# Shaping a Nanobody Against an Actinomycete Ester Cyclase

An aspartate, flanked by a glycine and a valine, sits in a loop of this actinomycete ester cyclase. It marks the edge of a largely hydrophobic site assembled from helices, strands and loops, to which a 112-residue nanobody was fitted. All structures and binding outcomes described here were computed, not measured.

Target sequence: MNLLEQKYERWNSRDFEGAAACYTEDGTHHDQTLGLTWTPKEFAEFTKLMFDVIPELRFEIVHSFQTDSYVAGELVMYGRFENDIGDVKATGKPLKVHVATFGEIRDGKIHRMTDYYNKLELTGEA

Starting nanobody: EVQLVESGGGLVQAGGSLRLSCVASGITSNLVYTAWYRQPPGNERDWVATIFVVFTNYADSVKGRFTVSRDNAKNTLYLQMNSLEPEDTATYYCWDYMRDIWGQGTLVTVSS

Numbering runs sequentially along each chain and follows no antibody scheme. Replacements are always in the nanobody. Each design was built from, and compared with, the best sequence so far, called the reference.

In the starting model, the nanobody's CDR1 lay along target Leu36, Thr37 and Glu42. Its CDR2 reached target Phe46, Leu49, Met50, Phe81 and Leu122, while CDR3 touched target Glu45.

## Design 1: N57K and M98N

Together, N57K and M98N were predicted to bind worse, so the starting sequence remained the reference. In CDR2, Asn57 had hydrogen-bonded to the backbone of target Asp87, whereas lysine rested on target Val88. In CDR3, Met98 had touched target Glu45, but asparagine found no lasting partner. The nanobody's Trp47 also lost its hydrogen bond to target Asp87. Either replacement could have been responsible.

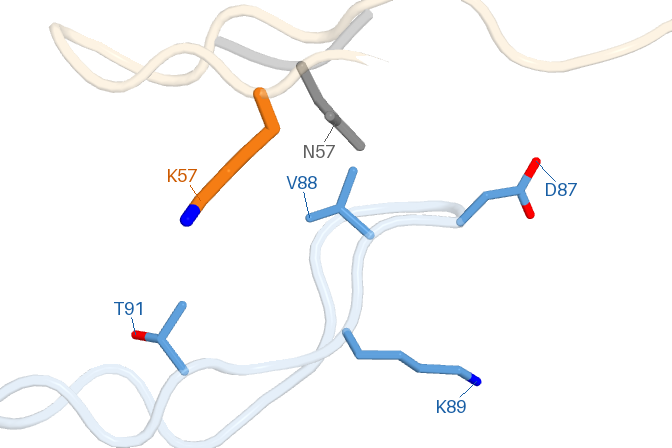
N57K near target Asp87, Val88 and Lys89, with the old side chain in gray, the new one in orange and target residues in blue. Here and below, any dashes link polar atoms that lie close in one sampled model; a bond that most other predictions lack is treated as absent in the text.

## Design 2: S29P and F55Y

The pair S29P and F55Y was predicted to be beneficial and became the reference. Proline in CDR1 gave up the hydrogen bond from Ser29 to target Glu42. In CDR2, Tyr55 kept phenylalanine's contact with target Phe81 and added a hydrogen bond to the backbone of target Leu122. That bond may have helped, as may proline's stiffening of the loop.

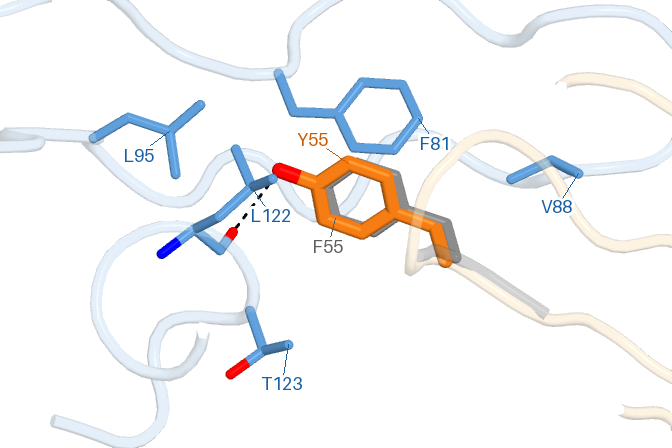
F55Y beside target Phe81, Leu122 and Thr123.

## Design 3: V32Y and Y55V

With V32Y and Y55V, predicted binding was far worse, and both were discarded. No reliable pose emerged, leaving only the old contacts as clues. In CDR1, Val32 had fitted against target Leu36 and Phe46, where tyrosine might be too bulky. Valine at nanobody position 55 might also fall short of target Phe81.

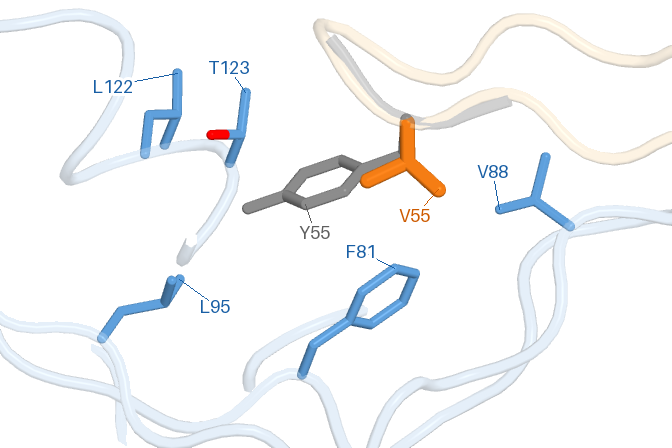
Y55V laid onto the earlier design's pose, near target Phe81 and Leu122.

## Design 4: N57W

N57W was predicted to bind better and was carried forward. Tryptophan exchanged asparagine's hydrogen bond to the target Asp87 backbone for packing against target Phe81, Val88 and Lys89. The nanobody's Trp47 also lost its bond to target Asp87, and its Thr50 left target Val88. Covering nonpolar surface with a broad ring apparently outweighed these losses. The same two hydrogen bonds had vanished in Design 1, so their loss alone need not explain that result.

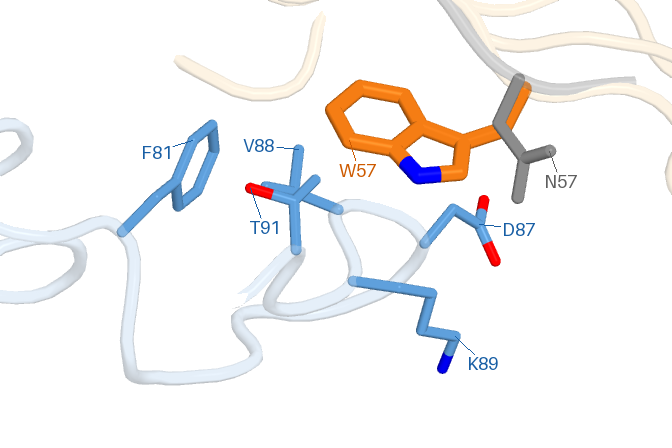
N57W among target Phe81, Asp87, Val88 and Lys89.

## Design 5: Y33R and Y55F

Combining Y33R with Y55F was predicted to be strongly deleterious, and the reference stood. In CDR1, Tyr33 had packed on target Leu49 and Val88 and hydrogen-bonded to the backbone of target Ile85, Asp87 and Val88. Arginine only grazed this region. The nanobody's Phe55 still met target Phe81 and Leu122 but lacked the hydroxyl for a hydrogen bond. A charge beside hydrophobic residues may have been costly, although its effect was not isolated.

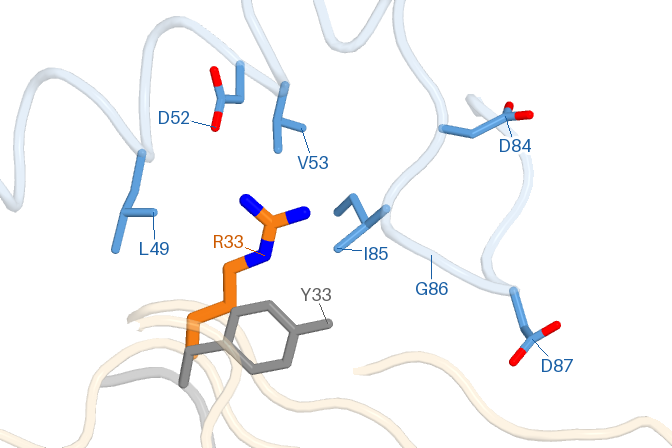
Y33R near target Leu49, Asp52, Ile85 and Asp87.

## Design 6: T28N, Y55I, W57Y and Y97A

The design carrying T28N, Y55I, W57Y and Y97A was predicted to bind better and became the reference. In CDR1, Asn28 hydrogen-bonded to the backbone of target Thr37, which threonine had only brushed. In CDR2, Ile55 lost tyrosine's hydrogen bond but packed on target Phe81, Leu122 and Thr123. Nearby, Tyr57 kept target Val88 and traded target Phe81 and Lys89 for Ile85.

In CDR3, Ala97 surrendered tyrosine's contacts with target Leu49 and Ile85, while the framework's Tyr37 gained one with target Asp87. No single replacement could be credited, but the combination evidently needed neither a hydrogen bond from nanobody position 55 nor a ring at 97.

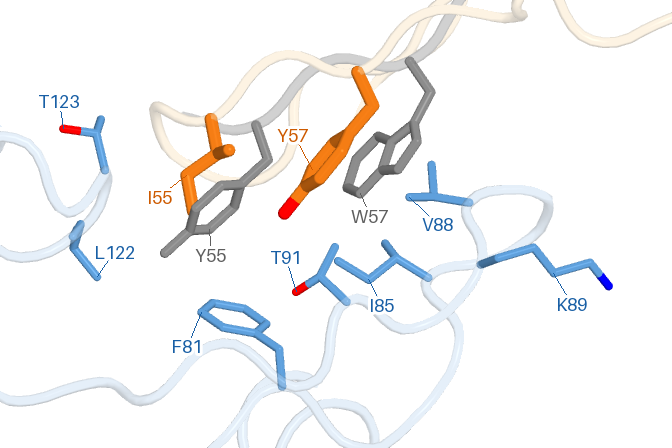
W57Y and Y55I with target Phe81, Ile85, Val88, Leu122 and Thr123.

## Design 7: I55V and M98I

I55V and M98I were jointly predicted to be deleterious and were not kept. One carbon shorter than isoleucine, the nanobody's Val55 touched target Thr123 but missed Phe81 and Leu122. Its Met98 had by now settled on target Phe46 and Leu49, whereas isoleucine barely reached the latter. Both side chains were probably too short to maintain the packing.

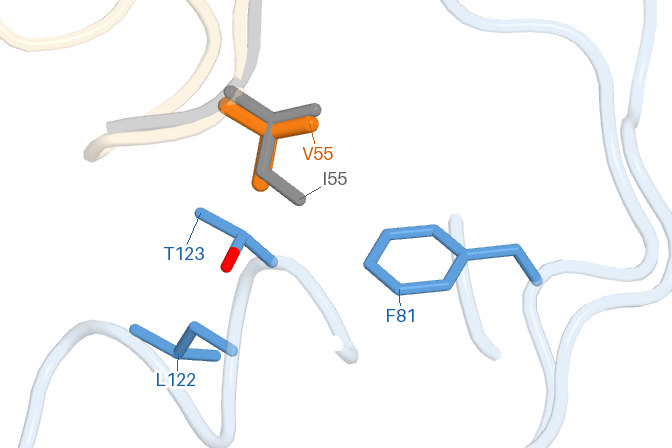
I55V beside target Phe81, Leu122 and Thr123.

## Design 8: L31R and F52P

Predicted binding fell sharply with L31R and F52P, leaving the reference unchanged. The complex could not be modelled with confidence. In CDR1, Leu31 had merely skimmed target Leu36, but Phe52 in CDR2 had nestled among target Leu49, Met50, Val53, Phe81 and Ile85. Proline could hardly fill that hydrophobic pocket and might distort the loop, making it the likelier cause.

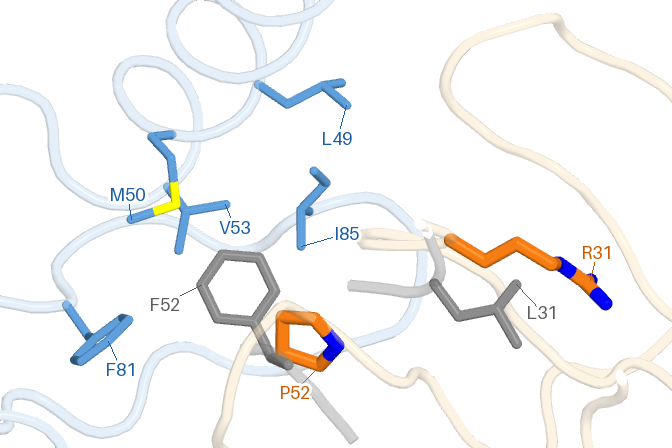
F52P and L31R, with target Leu49, Met50, Val53, Phe81 and Ile85.

## Design 9: T50P

On its own, T50P was predicted to bind far worse and was dropped. Both residues, at the base of CDR2, touched target Val88, so that contact did not explain the result. Proline lacks a backbone NH and may have disturbed the strand supporting the loop. Consistent with this, the nanobody's Phe52 lost target Leu49 and its Val53 lost target Leu34, although some contacts formed elsewhere.

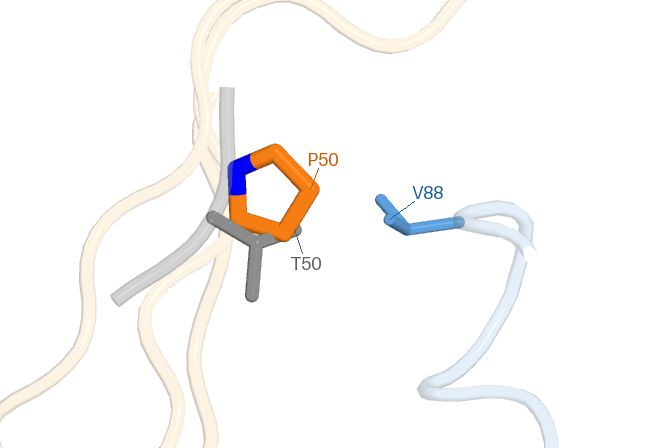
T50P beside target Val88.

## Design 10: T50L, F52L, I55H and Y57F

A CDR2 bearing T50L, F52L, I55H and Y57F was predicted to bind much worse, and none of these was retained. No dependable pose was found. The original residues had together covered the hydrophobic surface from target Leu49 to Val88 and Leu122. Leucine may have underfilled the pocket of the nanobody's Phe52, and histidine may have suited target Phe81 poorly, but the effects could not be separated.

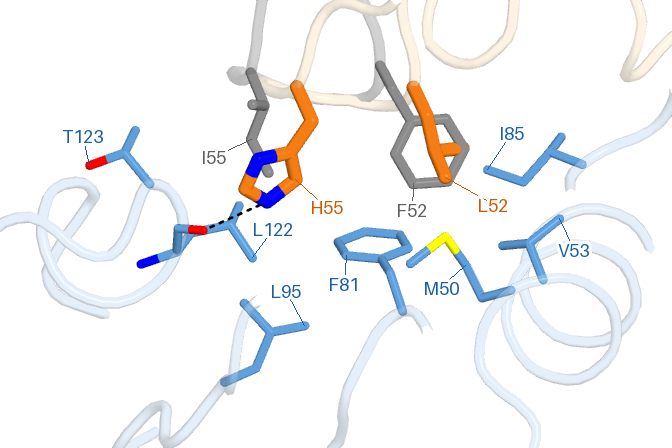
F52L and I55H near target Met50, Phe81, Ile85 and Leu122.

## Design 11: V54Y

The single replacement V54Y was predicted to be deleterious, so valine stayed. In CDR2, Val54 had packed on target Lys119 and Leu122. Tyrosine kept the lysine, reached target Leu34 and hydrogen-bonded to the backbone of target Thr33, but left Leu122. The nanobody's Ile55 also lost target Leu122, and its Met98 lost target Leu49. The larger ring seems to have won its contacts at the expense of existing packing.

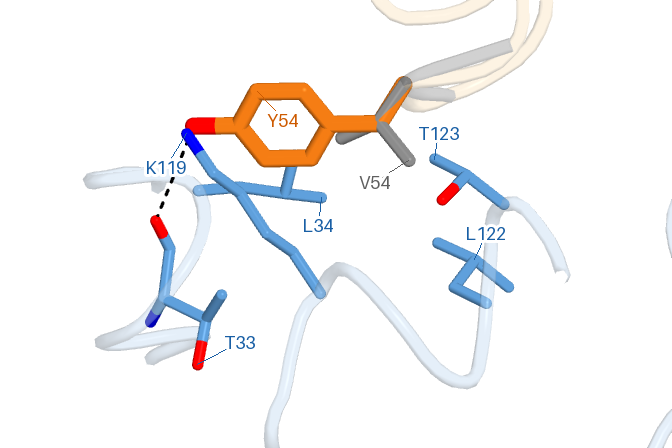
V54Y among target Thr33, Leu34, Lys119 and Leu122.

## Design 12: N30T

N30T was predicted to bind worse and was set aside. In CDR1, Asn30 had packed on target Leu36 and Trp38 and hydrogen-bonded to the backbone of target Thr37. Threonine kept only the leucine contact, and the nanobody's Asn28 lost its own bond to that backbone. Asparagine's longer reach and amide group probably held this loop against the target strand.

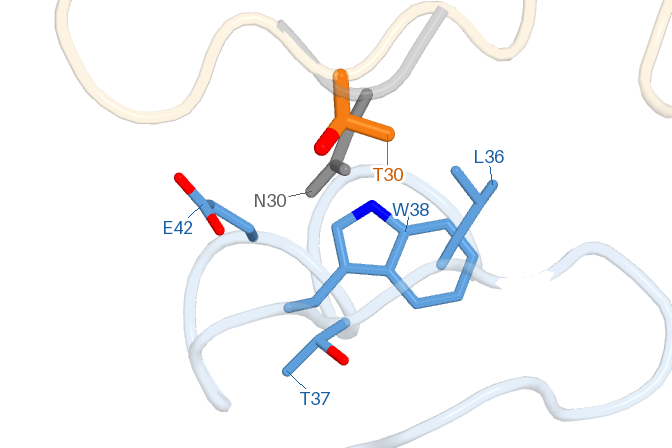
N30T alongside target Leu36, Thr37 and Trp38.

## Design 13: Y33R and F52D

For Y33R with F52D, the prediction was much worse binding, and the reference was kept. The nanobody's Arg33 preserved tyrosine's packing on target Leu49 and Ile85, with a backbone hydrogen bond to target Leu49 in place of Gly86. Its Asp52, however, retained only target Ile85 from the phenylalanine pocket. A short, charged side chain in that nonpolar space was probably the larger problem.

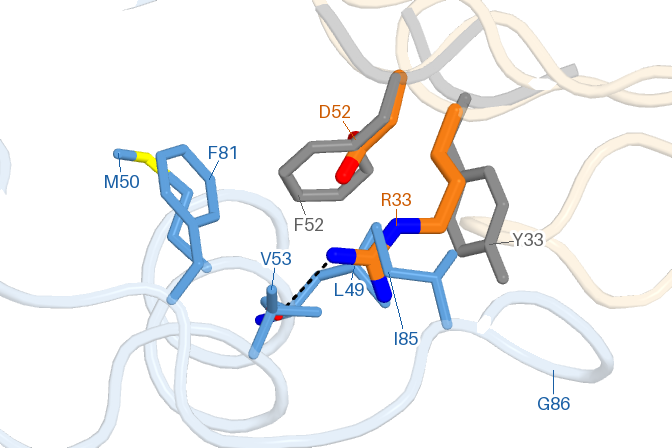
F52D and Y33R near target Leu49, Met50, Phe81 and Ile85.

## Design 14: Y33D, V54F, I55R and Y57F

The set Y33D, V54F, I55R and Y57F was predicted to be highly deleterious and was not adopted. The nanobody's Asp33 kept only target Leu49. Its Phe54 spread onto target Thr33, Leu34, Tyr117 and Thr123, its Arg55 hydrogen-bonded to the target Leu122 backbone, and its Phe57 packed as tyrosine had. These plentiful contacts did not explain the outcome, though placing two charges against nonpolar surface may have contributed.

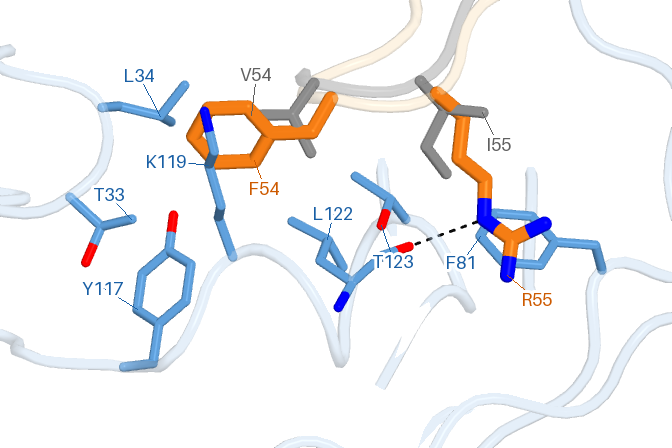
V54F and I55R with target Leu34, Phe81, Tyr117 and Leu122.

## Design 15: N28T, P29S, I55F and Y57R

With N28T, P29S, I55F and Y57R, the nanobody was predicted to bind far worse, so the reference held. Restoring Thr28 and Ser29 in CDR1 removed a hydrogen bond to target Thr37 and left only faint contact with target Glu42. In CDR2, Phe55 met the same partners as isoleucine, while Arg57 kept target Val88 but lost Ile85. The lost hydrogen bond and the exchange of a ring for a charge were both plausible causes.

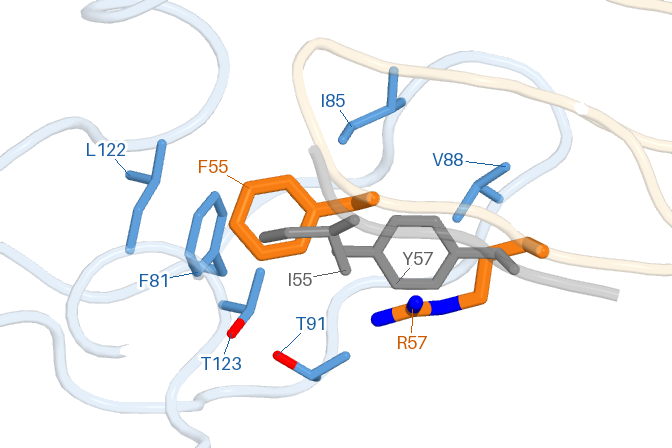
I55F and Y57R near target Phe81, Ile85, Val88 and Leu122.

## Design 16: Y33N

Y33N was predicted to be neutral and did not displace the reference. Asparagine only brushed target Leu49 and Ile85 and lost tyrosine's hydrogen bond to the target Gly86 backbone. The ring therefore appeared dispensable. This suggests that the earlier designs altering nanobody position 33 suffered from the added charge or the accompanying replacements, more than from losing tyrosine.

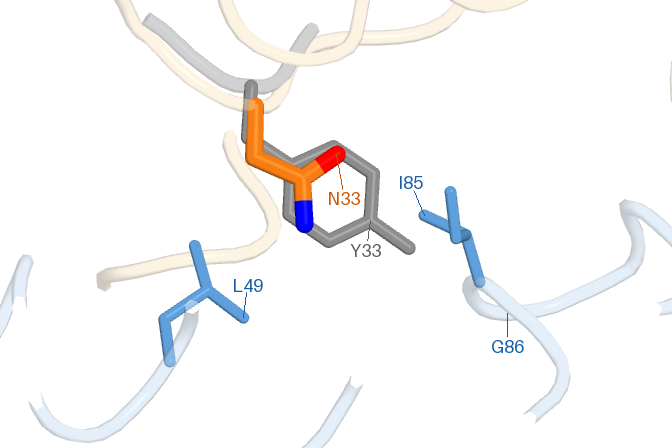
Y33N beside target Leu49, Ile85 and Gly86.

## What the target asks of a binder

Design 6 was the best overall. It differed from the start by T28N, S29P, F55I, N57Y and Y97A, had a confidently modelled interface and was predicted to bind far better.

Final nanobody: EVQLVESGGGLVQAGGSLRLSCVASGINPNLVYTAWYRQPPGNERDWVATIFVVITYYADSVKGRFTVSRDNAKNTLYLQMNSLEPEDTATYYCWDAMRDIWGQGTLVTVSS

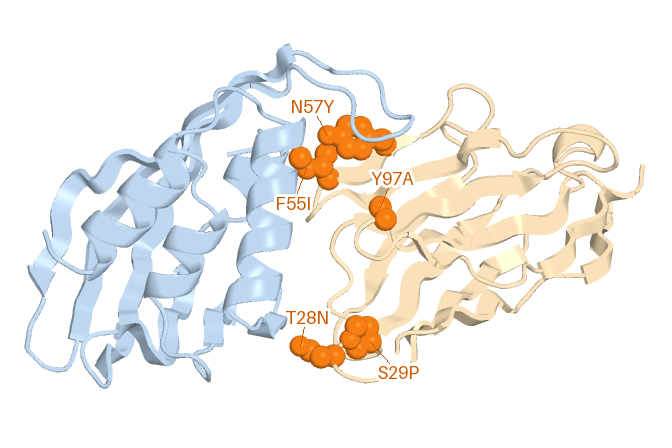
The final complex, with the target in pale blue, the nanobody in pale orange and side chains that differ from the start as orange spheres.

The predictions favored a hydrophobic CDR2. Its Phe52 filled the pocket of target Leu49, Met50, Val53, Phe81 and Ile85. They favored compact valine at nanobody position 54, a side chain at 55 long enough to reach target Phe81 and Leu122, and tryptophan or tyrosine at 57 over target Val88. In CDR1, they favored asparagine at 30, and probably at 28, for bonding to the target Thr37 backbone. The nanobody's Val32 and Met98 completed the packing on target Phe46, while its position 33 tolerated a small, neutral amide.

The clearest replacements to avoid, each predicted to be deleterious alone, were proline at nanobody position 50, tyrosine at 54 and threonine at 30. Designs that removed Phe52 or placed charges at nanobody positions 33, 55 or 57 were also disfavored, though always alongside other replacements.